Researcher: A small alanine on the target sits surrounded by binder side chains. The target is a response regulator from Bacteria candidate phyla, and the design is an 82-residue minibinder.

Target sequence: MLMQPDANAPAPTPKLRKILCIEDEHFIGELYTRALTRAGYEVDVELDGQKGLAAAQTDAYDIILLDLMVPHITGIEVLRTLRDPRQTPKMHARIIITTNLEQRDDVRADIERQADGYIVKAEITPRQLVEFLAKLEP

Starting binder: SDEEENRQEYIALLKILIPRVKQYIKEDKAELKEVKAKLAKIKDKKSKEYKKLDIRKKNLISNIKQLKITLPQNKEKLKKAQ

The two are predicted to dock like this:
Amino acid sequence: MLMQPDANAPAPTPKLRKILCIEDEHFIGELYTRALTRAGYEVDVELDGQKGLAAAQTDAYDIILLDLMVPHITGIEVLRTLRDPRQTPKMHARIIITTNLEQRDDVRADIERQADGYIVKAEITPRQLVEFLAKLEP
Amino acid sequence: SDEEENRQEYIALLKILIPRVKQYIKEDKAELKEVKAKLAKIKDKKSKEYKKLDIRKKNLISNIKQLKITLPQNKEKLKKAQ
């Protein structure tokens, strides 16, 4: 006898469920939100680096997608603040850098020492972003 | 299809990223001009202010160079995706 899935069962949720997207381009945030929501994530978007930093520091998110080029405070400065225990108590969130700009190898290595991942936006599709995030371990 | 939807989303992403990169080049060039003008007015080249601005100048030059490399790469990706 073949078991049929329960038609009323909720869709499985990802283990890392809540995403903060710090991205100043509204349409890019919408593209990512649509793809991530289809995959079962809850997504909040902050358009401003200062507001994004404050939201990240609440430790309410499992994943932070951090654009390096956001207004008022650079994404590198946000990353450094989140990784400085004098400024931010240790968080559980995984920090994934997104960028429009390919960095020099030495700059990229420095970022990657502090972040849990690094993505050049033009090199991956929204579906590939979802696939990358699904592989993250708690 | 899922493959066609993903391709169209990628095309849409690239169409947004390209003008953003152009705008960053413009903004960094404008800031570089301002930083160079400030450096020219500082008499004490060993001061903390001079050294901080000099580092900012070098970083802006490096960013502009990288953005100018990135822009045609993104245009080529868009051409190939279309």

Modeller: That is target A122, touched by binder Y10, L14 and L17 on helix 1 and K77 on helix 2. Helix 1 supplies most of the starting interface. All structures and outcomes here are computed, with no affinity measurements behind them.

Researcher: Is the R20S/L67T variant an upgrade or a downgrade for binding?

Modeller: A predicted downgrade. Binder R20 forms salt bridges with target D24 and E25, while serine only grazes target N100. On helix 2, threonine loses most of leucine's packing against target L101. Either loss could be responsible.

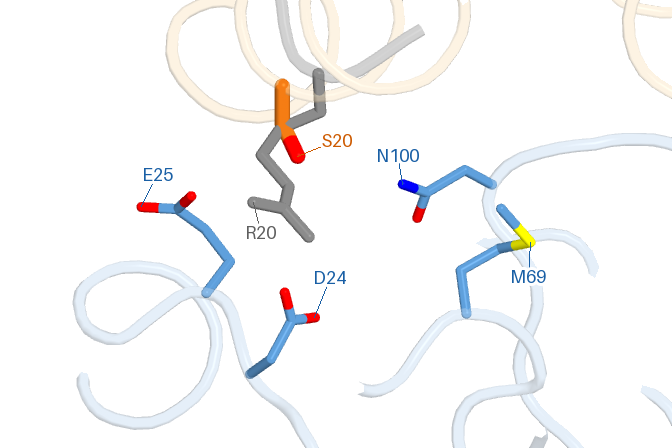
R20S, with the old side chain gray, the new one orange, and target D24, E25, M69 and N100 blue. Only one of the repeated predictions is pictured each time, with dashes for its possible hydrogen bonds; the discussion ignores those that don't recur across predictions.

Researcher: Say we put L14W/K77I into the binder. Gain, loss or no real change?

Modeller: A large predicted loss. Both original residues touch target A122, and the variant has no reliable modelled placement. Tryptophan may be too bulky there, but the changes cannot be separated.

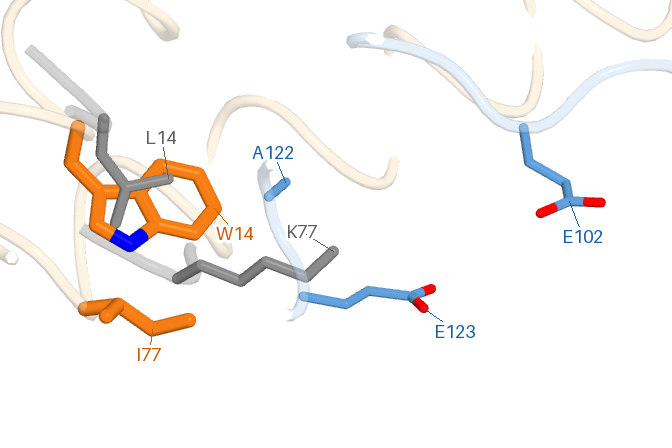
L14W/K77I with target E102, A122 and E123.

Researcher: How does Q66E/K77P affect binding strength?

Modeller: Predicted strength falls sharply. Binder Q66 originally rests against target L101, and K77 against target A122; afterwards the arrangement is uncertain. Proline may disrupt helix 2, though the added negative charge could also matter.

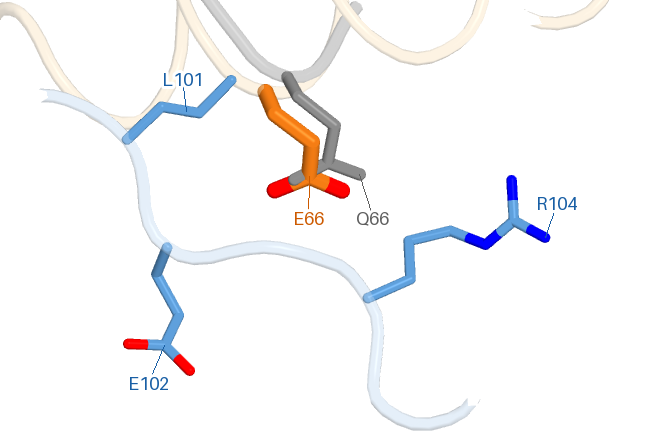
Q66E beside target L101, E102 and R104.

Researcher: Is N6D/E9D/K77R an upgrade or a downgrade?

Modeller: A predicted upgrade, making it the best design so far. Binder D6 keeps the hydrogen bond to target T125 and adds one to the backbone of target R127. D9 moves its salt bridge from target R38 to R34 and picks up target L31. R77 stays against target A122 and pairs with target E123. Better charge pairing is plausible, though no single change can take the credit.

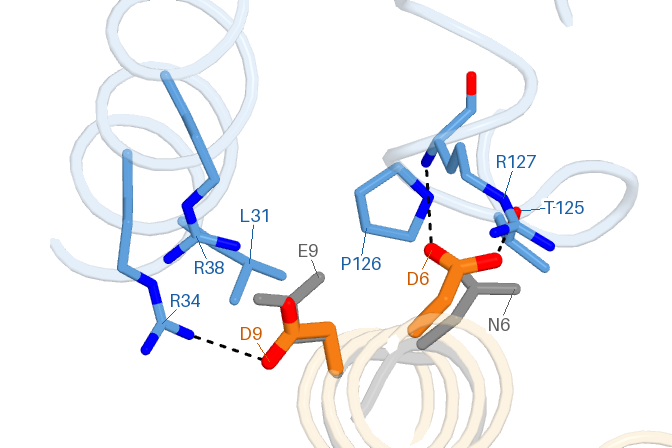
N6D/E9D among target L31, R34, R38, T125, P126 and R127.

Researcher: Suppose we add I16M/R20F. Gain, loss or no real change?

Modeller: A modelled loss against the best design so far. Methionine keeps isoleucine's contacts with target E25, F27 and I28. Phenylalanine still touches target E25 but gives up arginine's salt bridges with no polar bond in return, which may be the cost.

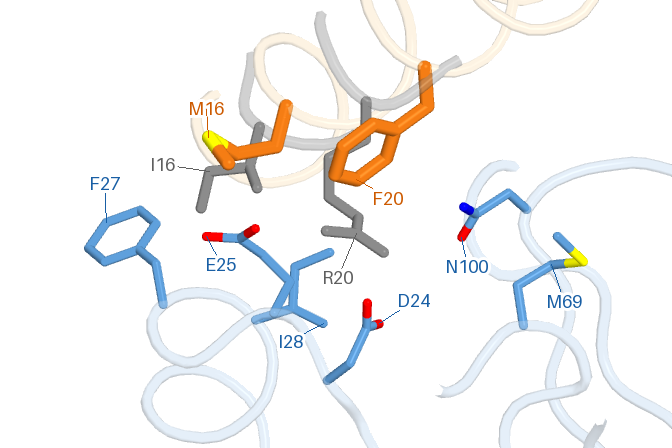
I16M/R20F with target D24, E25, F27, I28 and N100.

Researcher: What does Y24Q/L67Y do to binding strength?

Modeller: Predicted strength increases, and both changes carry forward. Binder Y24 touches target M69 and hydrogen-bonds to target N100, whereas Q24 has no lasting partner. Y67, like leucine, lies against target L101. Its broader ring might fit better, but the contacts do not explain the gain.

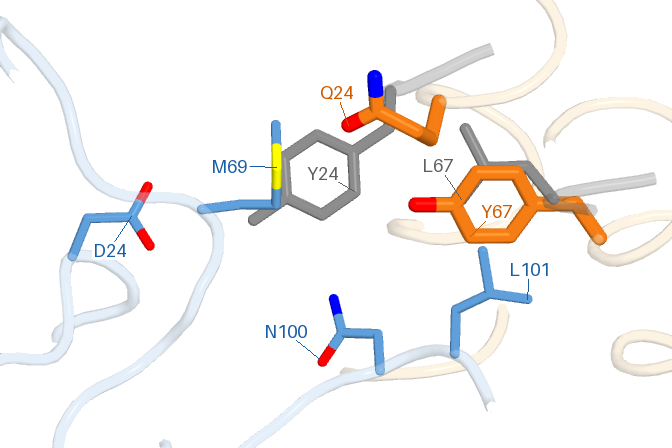
Y24Q/L67Y near target D24, M69, N100 and L101.

Researcher: Would L17V/Y67E be an upgrade or a downgrade?

Modeller: Neither; a predicted sideways move, which is not kept. Valine trades leucine's contacts with target I28, K121 and A122 for target N100, while glutamate still reaches target L101. An aromatic ring at binder position 67 therefore seems dispensable.

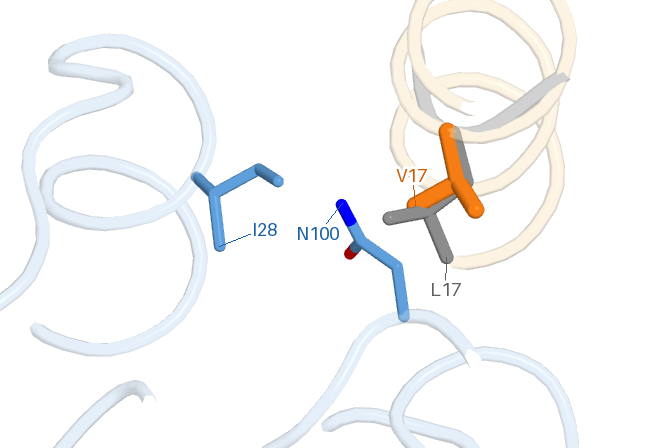
L17V with target I28 and N100, the old binder overlaid on the new pose.

Researcher: Say we make R20Q alone. Gain, loss or no real change?

Modeller: A computed gain, and it is kept. The salt bridges to target D24 and E25 give way to a hydrogen bond with target N100. Binder L17 shifts from target I28 to N100, and binder V21 and Q24 meet target L101 as binder Q66 leaves it. A neutral amide apparently suits this spot, perhaps because exposed salt bridges repay little of the cost of shedding water.

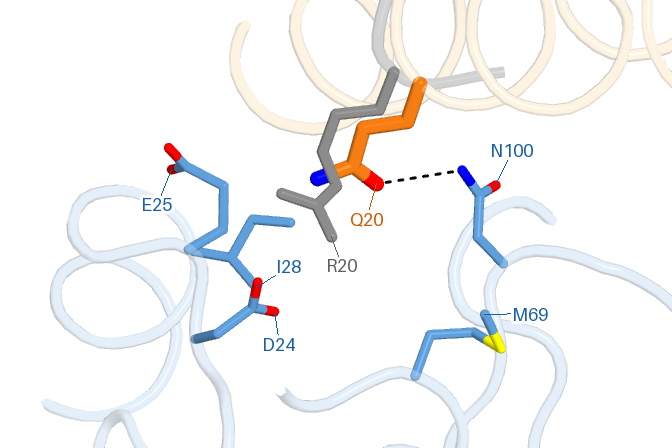
R20Q amid target D24, E25, I28, M69 and N100.

Researcher: What is the impact of L17R/Q66K?

Modeller: Predicted binding weakens greatly, leaving no trustworthy pose. Binder L17 normally nestles against target N100, K121 and A122, while Q66 only brushes target E102. Arginine may be unwelcome beside the target's lysine, though Q66K could contribute.

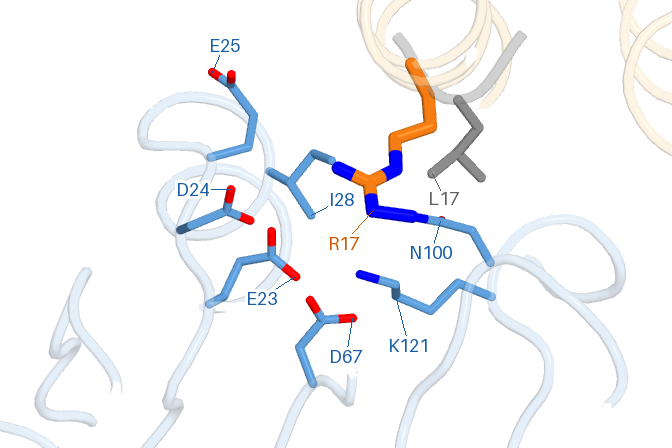
L17R with target D24, E25, I28, N100 and K121.

Researcher: Is D2E/L14A/I16L an upgrade or a downgrade?

Modeller: A large predicted downgrade. Binder position 2 loses its salt bridge with target R38, position 14 loses target A122, and position 16 loses target F27. Binder Y10 also stops packing against A122. Thinner hydrophobic packing is a likely cause, but the blame cannot be divided.

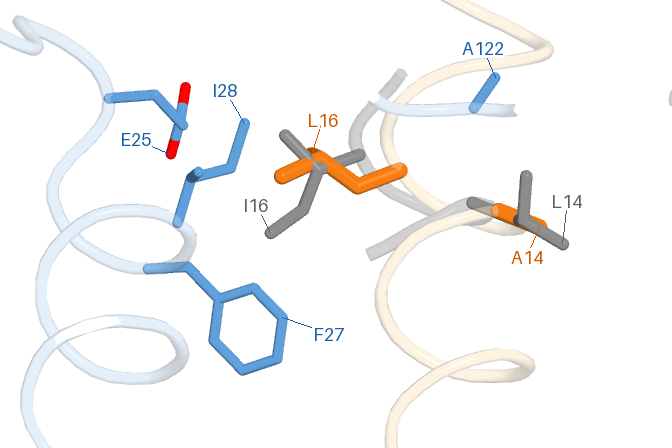
I16L/L14A beside target E25, F27, I28 and A122.

Researcher: And with Y10N/L17Q/Q66N, gain, loss or no real change?

Modeller: A heavy predicted loss, with no dependable bound arrangement. Binder Y10 normally covers target A122, I124 and T125 and hydrogen-bonds to the A122 backbone, with binder L17 packed nearby. Amides probably cannot replace those nonpolar surfaces. Binder Q66 has little contact to lose, although its role is not isolated.

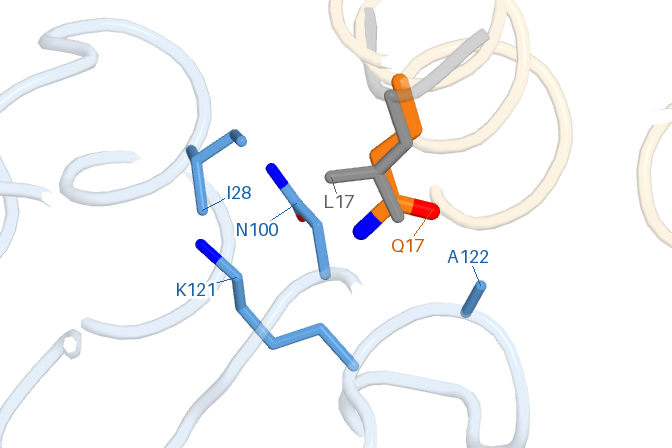
L17Q with target I28, N100, K121 and A122.

Researcher: How does binding strength respond to I55N/L71G?

Modeller: It is predicted to increase, giving a new best design so far. On helix 2, I55 has no stable partner, while asparagine hydrogen-bonds to target R104. Position 71 makes no steady contact either way. Elsewhere, binder L17 returns to target I28, and binder V21 and Q24 move from target L101 to N100. The new bond may help, as may that resettling.

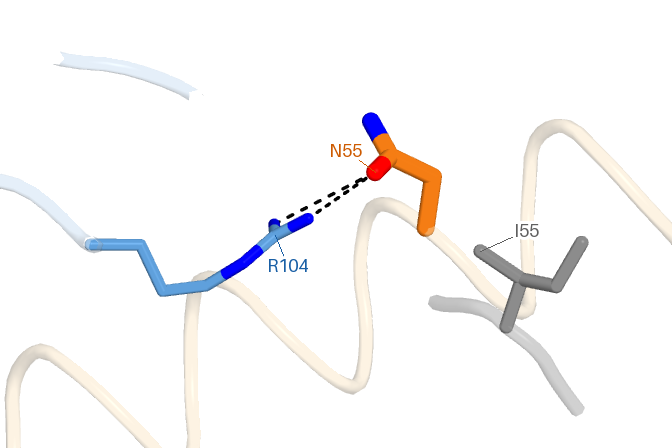
I55N beside target R104.

Researcher: Is Q20R/Q24Y an upgrade or a downgrade?

Modeller: A steep predicted downgrade. Arginine exchanges the hydrogen bond to target N100 for salt bridges with target E23, D24 and E25. Tyrosine still bonds to N100 and adds target P71. However, binder V21 leaves N100, and binder N55 and S62 leave target R104. The larger pair may hold the binder away from that loop.

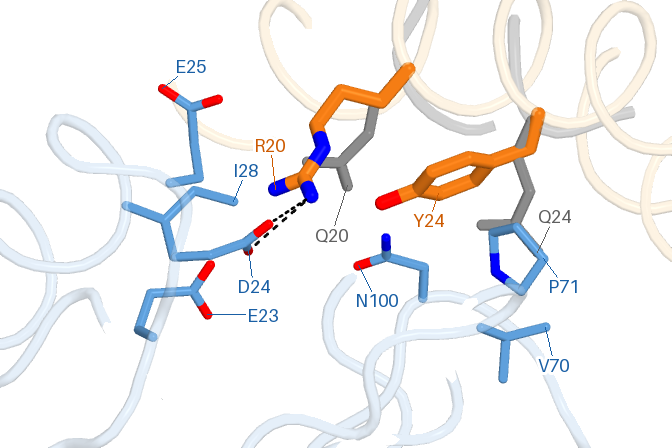
Q20R/Q24Y with target E23, D24, E25, P71 and N100.

Researcher: Say we introduce N55E. Gain, loss or no real change?

Modeller: No real change is predicted, so N55 stays. The hydrogen bond to target R104 becomes a salt bridge, suggesting that a neutral polar partner serves as well as a charged one.

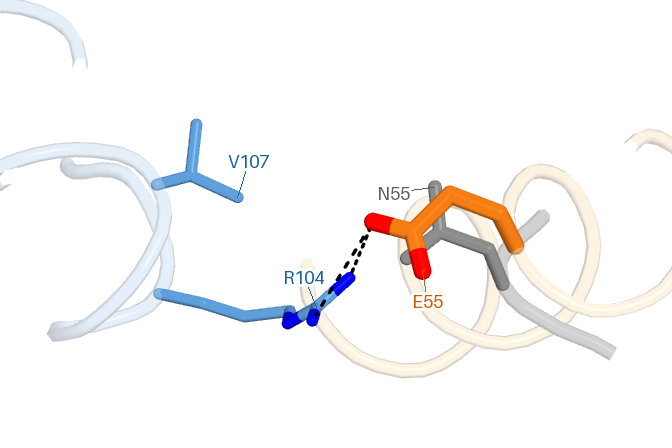
N55E near target R104 and V107.

Researcher: What does E5W/L13V do to binding strength?

Modeller: Modelled strength decreases. Tryptophan forfeits glutamate's salt bridges to target R34 and R38 and finds no steady partner. Valine loses leucine's hold on target I28, only skimming target L31 and Y32. Both lost charge pairing and shorter reach could matter.

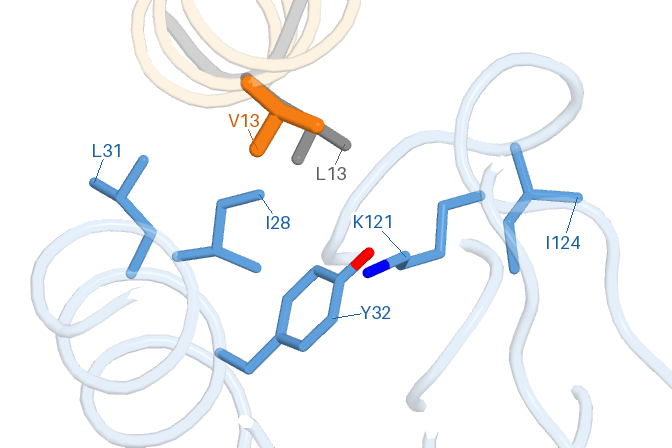
L13V among target I28, L31, Y32, K121 and I124.

Researcher: Is D9A/N74Y an upgrade or a downgrade?

Modeller: A predicted downgrade. Alanine keeps target P126 but loses target L31 and the salt bridge to target R34. Binder N74 scarcely reaches target A122, whereas tyrosine packs there and bonds to the backbone of target N100. Those additions seem not to offset the losses, which include binder Q24's hydrogen bond to N100.

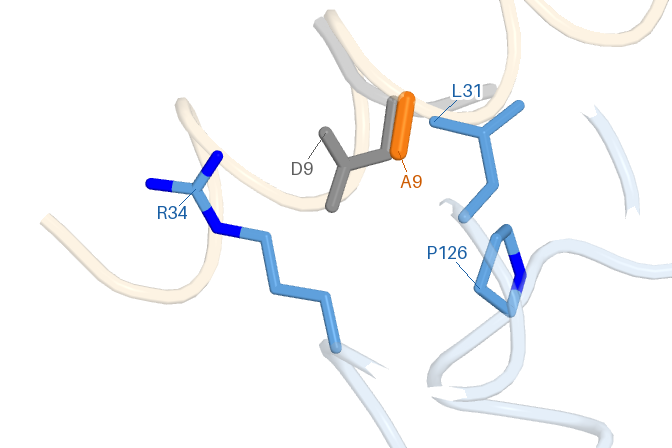
D9A with target L31, R34 and P126.

Researcher: Suppose we make E5V/A12E. Gain, loss or no real change?

Modeller: No real change in predicted binding, and neither is kept. Valine drops the salt bridges to target R34 and R38, but E12 forms its own with R34 while keeping alanine's contact with target L31. The relocated acid may compensate.

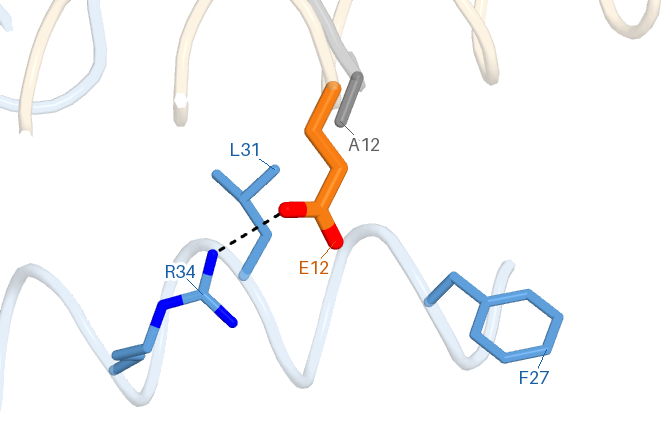
A12E beside target F27, L31 and R34.

Researcher: What is the impact of K58Q?

Modeller: Predicted strength is essentially unaffected, so K58 remains. Lysine lies against target R104 and glutamine hardly reaches it, suggesting that this contact contributes little.

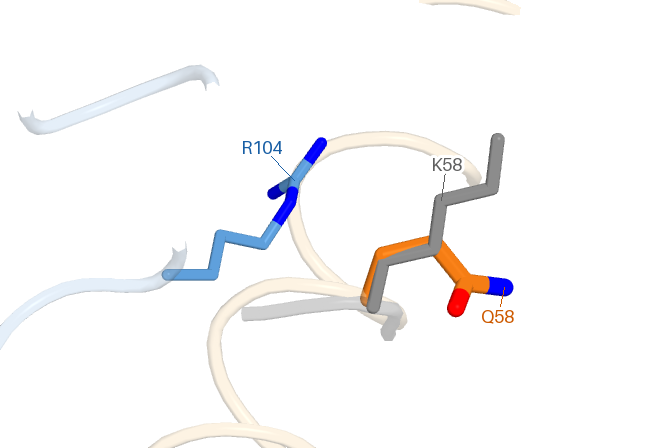
K58Q next to target R104.

Researcher: Which design comes out best overall?

Modeller: The one carrying N6D/E9D/R20Q/Y24Q/I55N/L67Y/L71G/K77R, which is predicted to bind far better than the start, with a confidently modelled interface.

Final binder: SDEEEDRQDYIALLKILIPQVKQQIKEDKAELKEVKAKLAKIKDKKSKEYKKLDNRKKNLISNIKQYKITGPQNKERLKKAQ

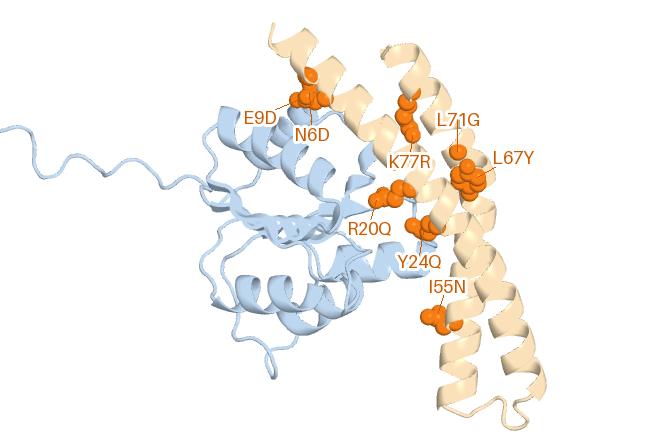
The whole final complex, with the target pale blue, the binder pale orange and side chains that differ from the start as orange spheres.

Researcher: What does this target want from a binder?

Modeller: The predictions favor a hydrophobic face on helix 1: binder Y10, L13, L14, I16 and L17 over the patch around target F27, I28 and A122. Beside it, they favor acids at binder positions 6 and 9, and at 5 or perhaps 12, facing target R127, R34 and R38, with binder R77 against target A122 and E123.

At the target loop from N100 to R104, they favor glutamines at binder positions 20 and 24, and asparagine or glutamate at 55. Only Q20 is shown to help by itself.

They disfavor restoring arginine and tyrosine at 20 and 24, despite the extra salt bridges. Variants that trim L13 or L14, put tryptophan at 14, place polar replacements at 10 or 17, remove the acid at 9 or put proline at 77 also fare poorly, as do all those replacing Q66. Each of these warnings rests on changes made in combination.